The starting design is a 74-residue minibinder, modelled with its first helix lying across the target and its second helix touching a loop at the edge of the site. The target is a large polyvalent protein-associated domain-containing protein from Bacillota, and the sequence used may be a single domain of it.

Target: MFKMEKIFTGNGIEIVKCDNSYYMIYDAGEICDRMEKIQITEEEVVLAQKSTMDAYNIIIKYQNEKMFGDSK

Starting design: NSPSQLKKKKERLVLKVMININKLKNLEKMIKIVAKIAKKTGDKKISKKLAILKYEYKNLFRKIKRMIAELKRL

Folding the sequences together gives this model.
């Protein structure tokens, strides 16, 4: 069983620590819930806790990179 | 349902709406790219992909409106 430690719940997201790495968990579903889990940096852990807008900016960076590659 | 639980539910739904609005913007970008290719090449397979993307755009737009309506009821 993988050990996960809950670090934060709020701003519409959850942050967990697993194997010395941090992950953000959020619902990316349209009608049905579809939880996504992305690896984030320690700096992003701090940012995601500040506000929903900061968490959103991290998520859309990931979404844009996934769809179009390096985005500005 | 406590006030704290309602706040968390609203925050999650707000973020979900924002995420899907970004997805809609990305679909619009993809539609523009595929439309240029379809016009340039005249490829019917690409034109079919364009029609599918436009259908998906309209579908997602409707789902976002429903999510916003749900958010207003909270």

On helix 1, the binder's L15, M18, I19 and N22 face a largely hydrophobic target surface that includes Y56, I59 and I60. The binder's R12 and K16 form salt bridges with the target's D27 and D33, while its E11 and N20 hydrogen-bond to the target backbone. From helix 2, L60 and K63 reach the target loop carrying E30 and I31.

All structures and effects here are a model's predictions, not measurements. Each variant is compared with the baseline, the best design up to that point.

I19V leaves predicted affinity about the same. In helix 1, isoleucine lies against the target's Y26 and I59. Valine, a carbon shorter, keeps only I59, so the reach to Y26 seems dispensable. The baseline stays.

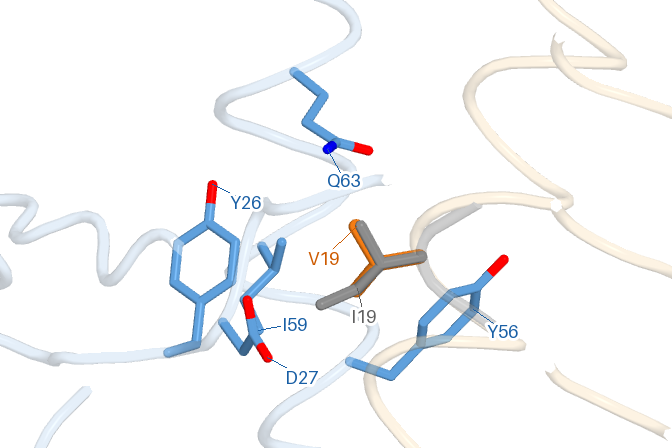
I19V near the target's Y26 and I59, with the old side chain gray, the new one orange and target residues blue. Each close-up shows one of several predicted models, with close polar atoms joined by dashes; a bond that most other predictions lack is treated as absent in the text.

With L15V, predicted affinity falls. Leucine spans the gap between the target's loop residue G12 and its helix residues T52, Y56 and I59, whereas valine touches only G12. The shorter side chain probably leaves this hydrophobic hollow underfilled, and L15 is kept.

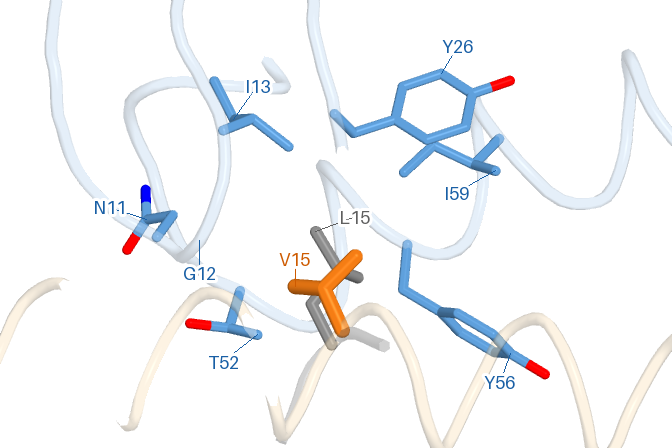
L15V with the target's G12, T52, Y56 and I59.

K8E has no appreciable predicted effect. Neither lysine nor glutamate makes a lasting target contact from this early part of helix 1, which may be why reversing the charge matters so little. It is not adopted.

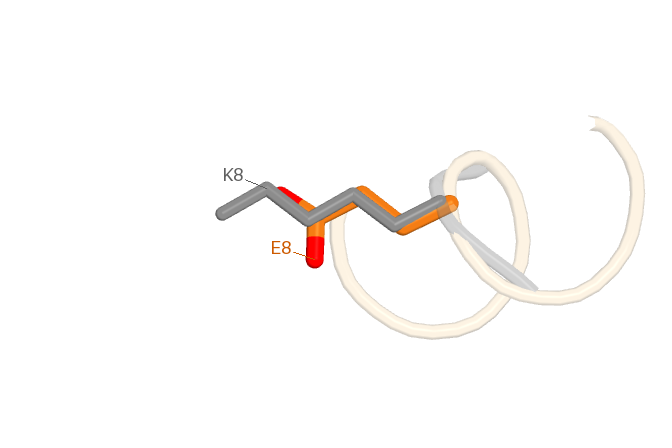
K8E, with no target residue near enough to show.

L60M is expected to leave affinity unchanged. Leucine on helix 2 rests against the target's E30, and the more flexible methionine only grazes it. This peripheral contact appears to tolerate loosening, and the baseline keeps leucine.

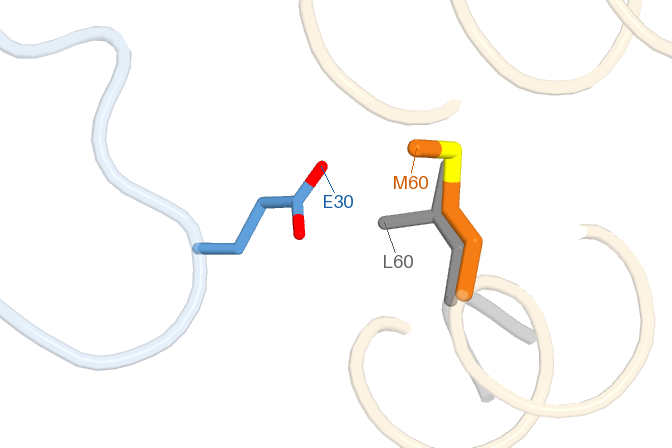
L60M beside the target's E30.

For N22I, the predicted effect is strongly negative. Asparagine in helix 1 sits against the target's I60 and hydrogen-bonds to its Q63 and N64. With isoleucine, the model cannot place the binder reliably, so the new contacts are unknown. A bulky, branched, nonpolar group may fit poorly at this partly polar spot. The mutation is dropped.

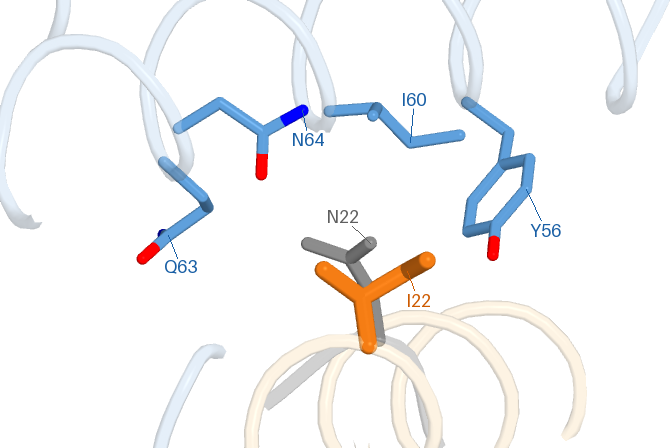
N22I with the target's Y56, I60, Q63 and N64.

L15F is expected to reduce affinity. Phenylalanine retains leucine's partners and adds the target's I13, but the binder's M18 loses its contact with target M53. The ring may be too large to fit without shifting the neighboring packing, so leucine stays.

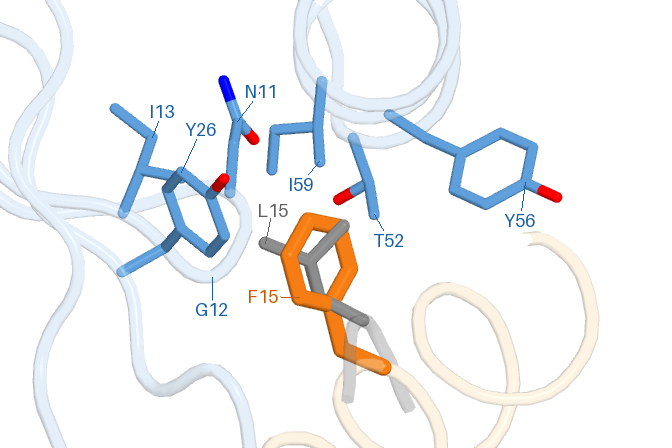
L15F among the target's G12, I13, T52, Y56 and I59.

Predicted affinity rises with K23H. The lysine in helix 1 sits close to the target's R34, another positive charge. Histidine, shorter and mostly neutral, hydrogen-bonds to the target's E30 instead, although the binder's K63 loses its salt bridge to that residue. Trading a repulsion for a hydrogen bond plausibly explains the gain, and this variant becomes the baseline.

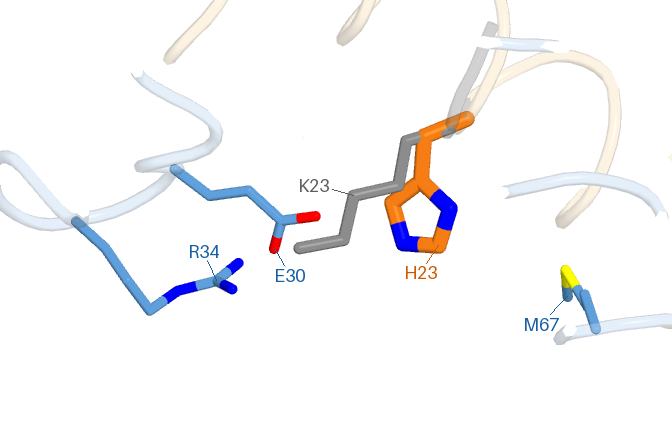
K23H near the target's E30 and R34.

N59D makes little difference to predicted affinity. The asparagine on helix 2 has no consistent partner, and aspartate brings a negative charge near the target's E30. Meanwhile, the binder's K16 comes to rest against E30 and its K63 regains the salt bridge there, perhaps offsetting the repulsion. The baseline is unchanged.

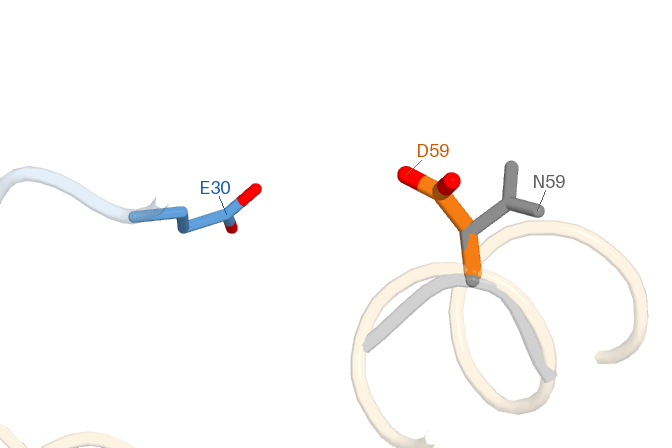
N59D next to the target's E30.

The predicted effect of Q5E is neutral. This position, near the start of helix 1, makes no sustained target contact with either side chain. The salt bridge from binder K63 to target E30 reappears here too, without evident benefit, and the mutation is left out.

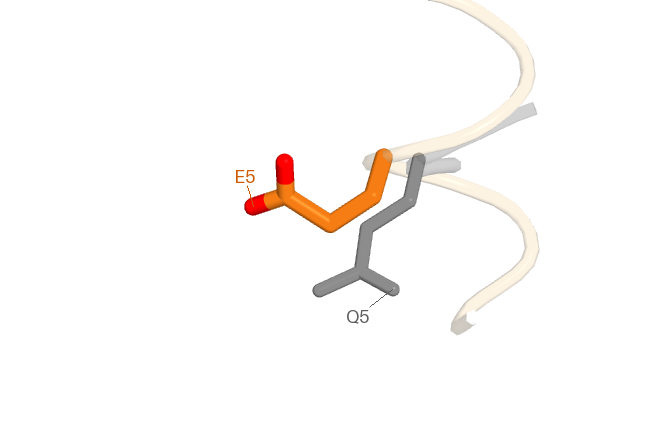
Q5E, with no target residue within drawing range.

I19V, now tried alongside H23, again leaves predicted affinity level. Valine keeps the target's I59 and gives up Y26, as before. Elsewhere, the binder's K63 pairs with target E30 and its N22 loses touch with target Y56. The position seems to accept either side chain, and isoleucine remains.

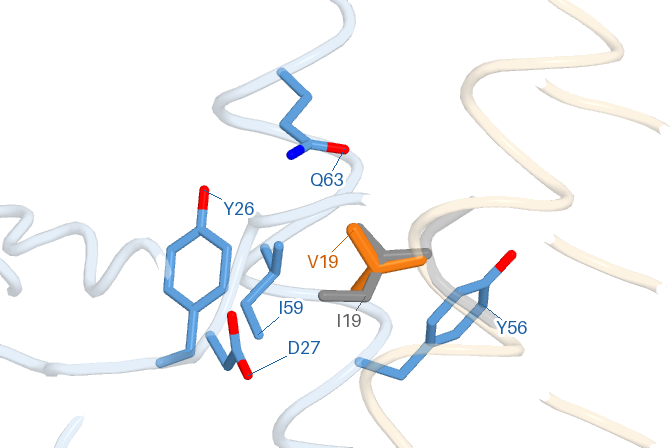
I19V with the target's Y26, Y56 and I59.

With K29I, predicted affinity holds steady. Both side chains lie against the target's F68 from farther along helix 1. Lysine's carbon chain presumably already supplies the nonpolar surface that isoleucine offers, and the baseline keeps K29.

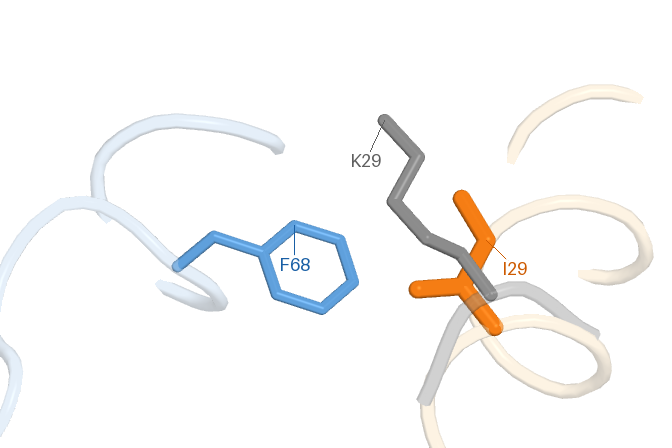
K29I against the target's F68.

N22S is expected to enhance affinity. In the current baseline, asparagine contacts the target's Y56 and I60 and hydrogen-bonds to its N64. Serine keeps the packing and gives up the hydrogen bond.

The rest of helix 1 adjusts. Binder K8 gains a salt bridge to target E14, binder K16 hydrogen-bonds to the backbone of target E30, and binder R12 moves from target G12 to D27. The binder's N26 lets go of the target's N64 and M67. A smaller residue may let the helix settle more favorably, which would also fit the poor result with isoleucine. S22 joins H23 in the baseline.

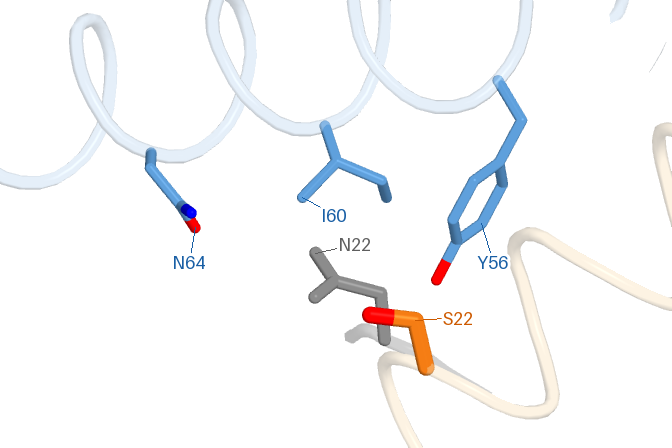
N22S with the target's Y56, I60 and N64.

Predicted affinity falls sharply with R12N. Arginine in helix 1 lies against D27 on a target strand, while the asparagine variant yields no trustworthy binding arrangement. Arginine's length and positive charge may both suit this acidic area, but the missing contacts leave that uncertain. R12 is retained.

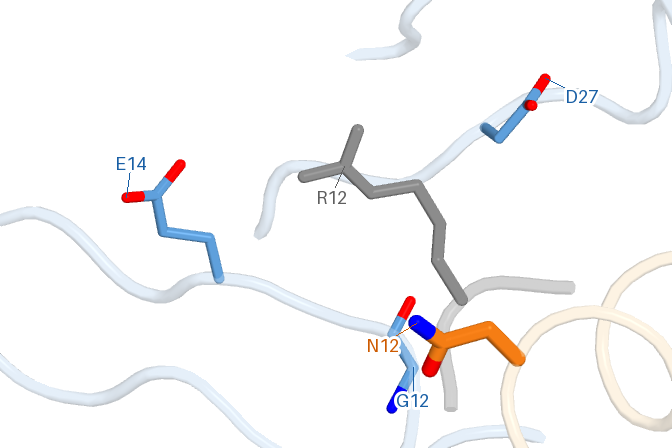
R12N near the target's G12, E14 and D27.

L15H has a large negative predicted effect. Leucine packs among the target's G12, T52, Y56 and I59, and with histidine the binder's position becomes uncertain. Burying a polar ring in this hydrophobic hollow is probably costly, so the baseline stands.

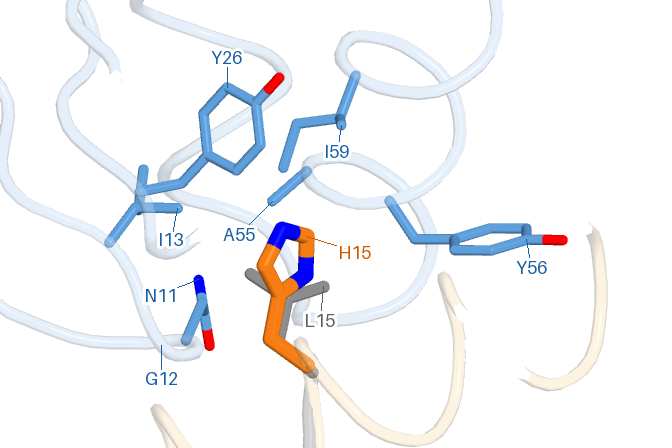
L15H, laid onto the earlier design's pose, with the target's G12, Y56 and I59.

L15T is expected to reduce affinity greatly. Here too, leucine's well-defined packing gives way to a complex the model cannot settle on. Threonine resembles valine in size but carries a hydroxyl, so it likely adds unwelcome polarity to a short reach. Leucine is kept.

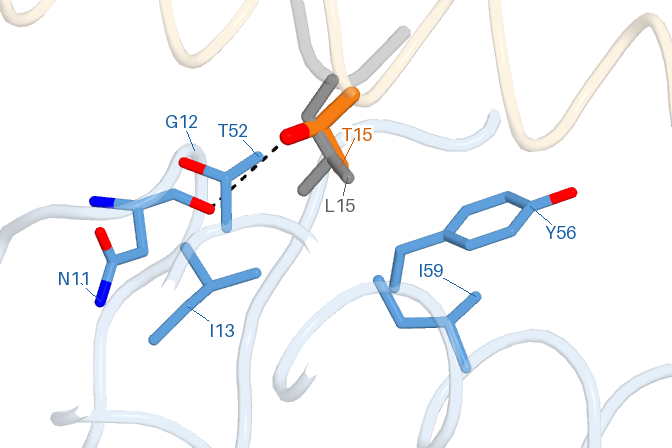
L15T among the target's G12, T52, Y56 and I59.

For H23S, the predicted effect is negative. In this baseline, histidine hydrogen-bonds to the target's Q63. Serine finds no regular partner, and the binder's R12 also loses contact with target D27. Removing lysine's charge thus seems insufficient, and the side chain probably must also reach a polar partner. H23 stays.

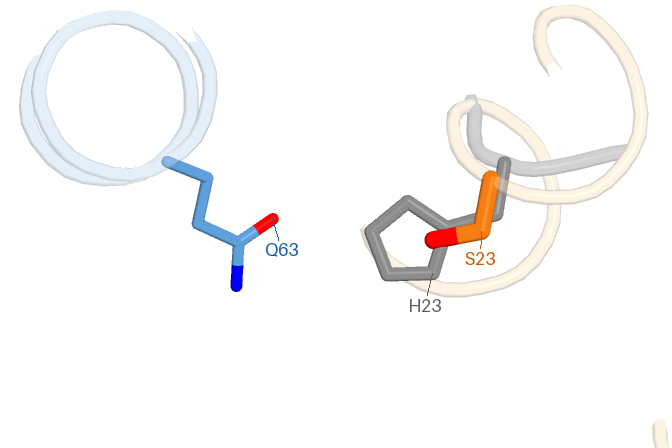
H23S beside the target's Q63.

With R66I, predicted affinity rises. Arginine on helix 2 only brushes the target's I31, whereas isoleucine packs against it. A compact hydrophobic group probably covers this loop residue better than a long charged one, even though the binder's K16 stops packing against target E30. I66 enters the baseline.

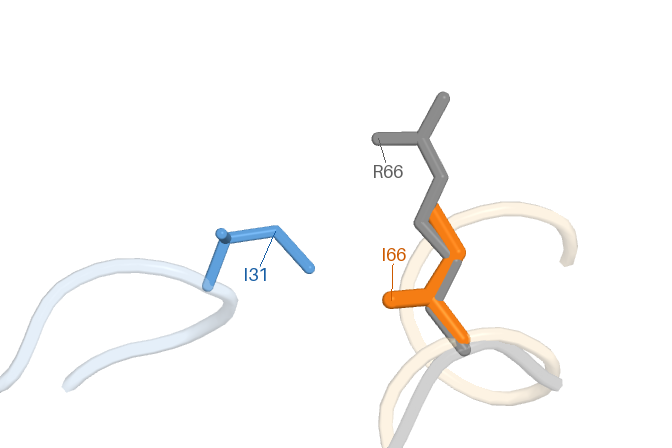
R66I next to the target's I31.

K8T leaves predicted affinity essentially where it was. Lysine now lies against the target's T9 and forms a salt bridge with its E14, while threonine merely skims T9. These contacts at the rim evidently contribute little, and the mutation is not taken up.

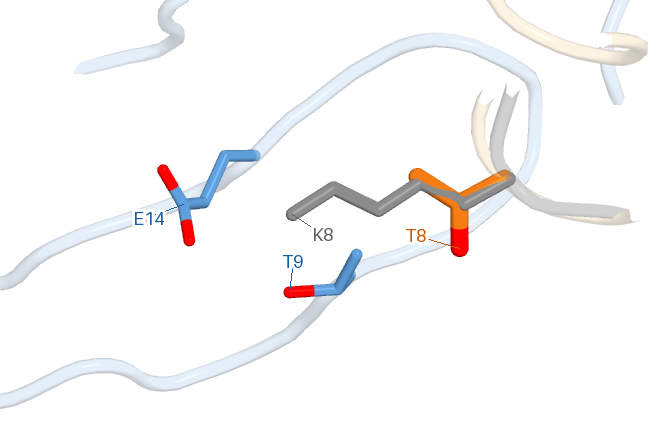
K8T with the target's T9 and E14.

R12G lowers predicted affinity. Arginine in this baseline rests on the target's G12, which glycine scarcely reaches, and renewed packing of binder K16 on target E30 does not compensate. Glycine removes side-chain surface and charge and may also loosen the helix. The contacts do not explain why asparagine, on the preceding baseline, brought a steeper predicted fall. Arginine remains.

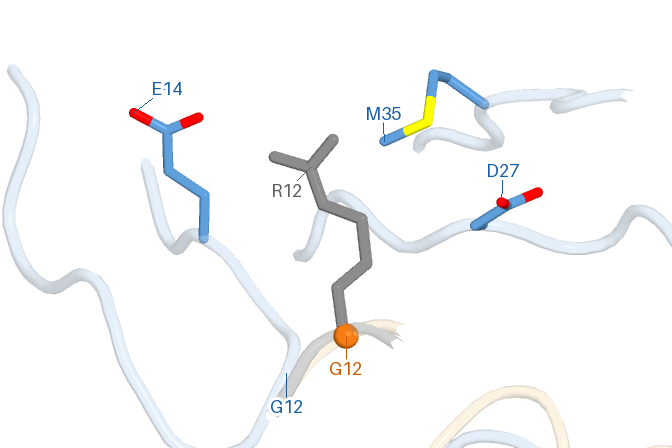
R12G near the target's G12, E14, D27 and M35.

The best design overall carries K23H, N22S and R66I. Its predicted affinity is far higher than that of the starting design, and its interface is modelled with confidence.

Final design: NSPSQLKKKKERLVLKVMINISHLKNLEKMIKIVAKIAKKTGDKKISKKLAILKYEYKNLFRKIKIMIAELKRL

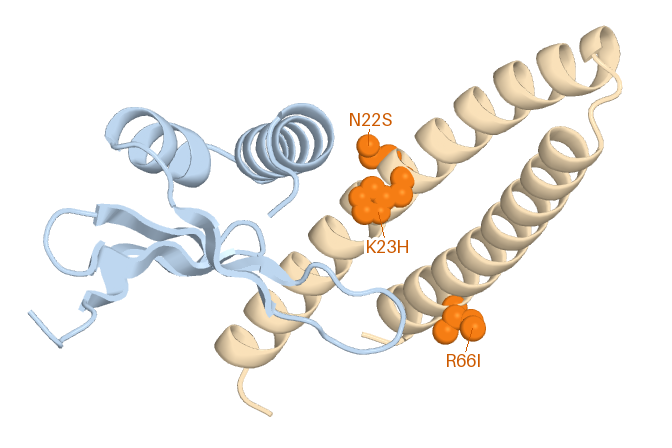
The whole final complex, with the target pale blue, the binder pale orange and the side chains that differ from the start as orange spheres.

For this target, the predictions favor a helix anchored by leucine at binder position 15, between the target's G12, T52, Y56 and I59. The shorter, larger and more polar replacements tried there all fare worse. The binder's M18 and I19 extend the hydrophobic patch, with valine tolerated at 19.

Around this core, the predictions favor arginine at binder position 12 over asparagine or glycine. The binder's K16 pairs with target D27 and D33, and its E11 and N20 bond to the target backbone, though these three positions remain untested. Position 22 does best with a small serine, and isoleucine is to be avoided there. Position 23 prefers histidine, which can reach a hydrogen-bond partner, to a short serine or a lysine near the target's R34.

On helix 2, the predictions favor hydrophobic isoleucine at position 66 against the target's I31. Binder positions 5, 8, 29, 59 and 60 accept the substitutions tried with little predicted effect.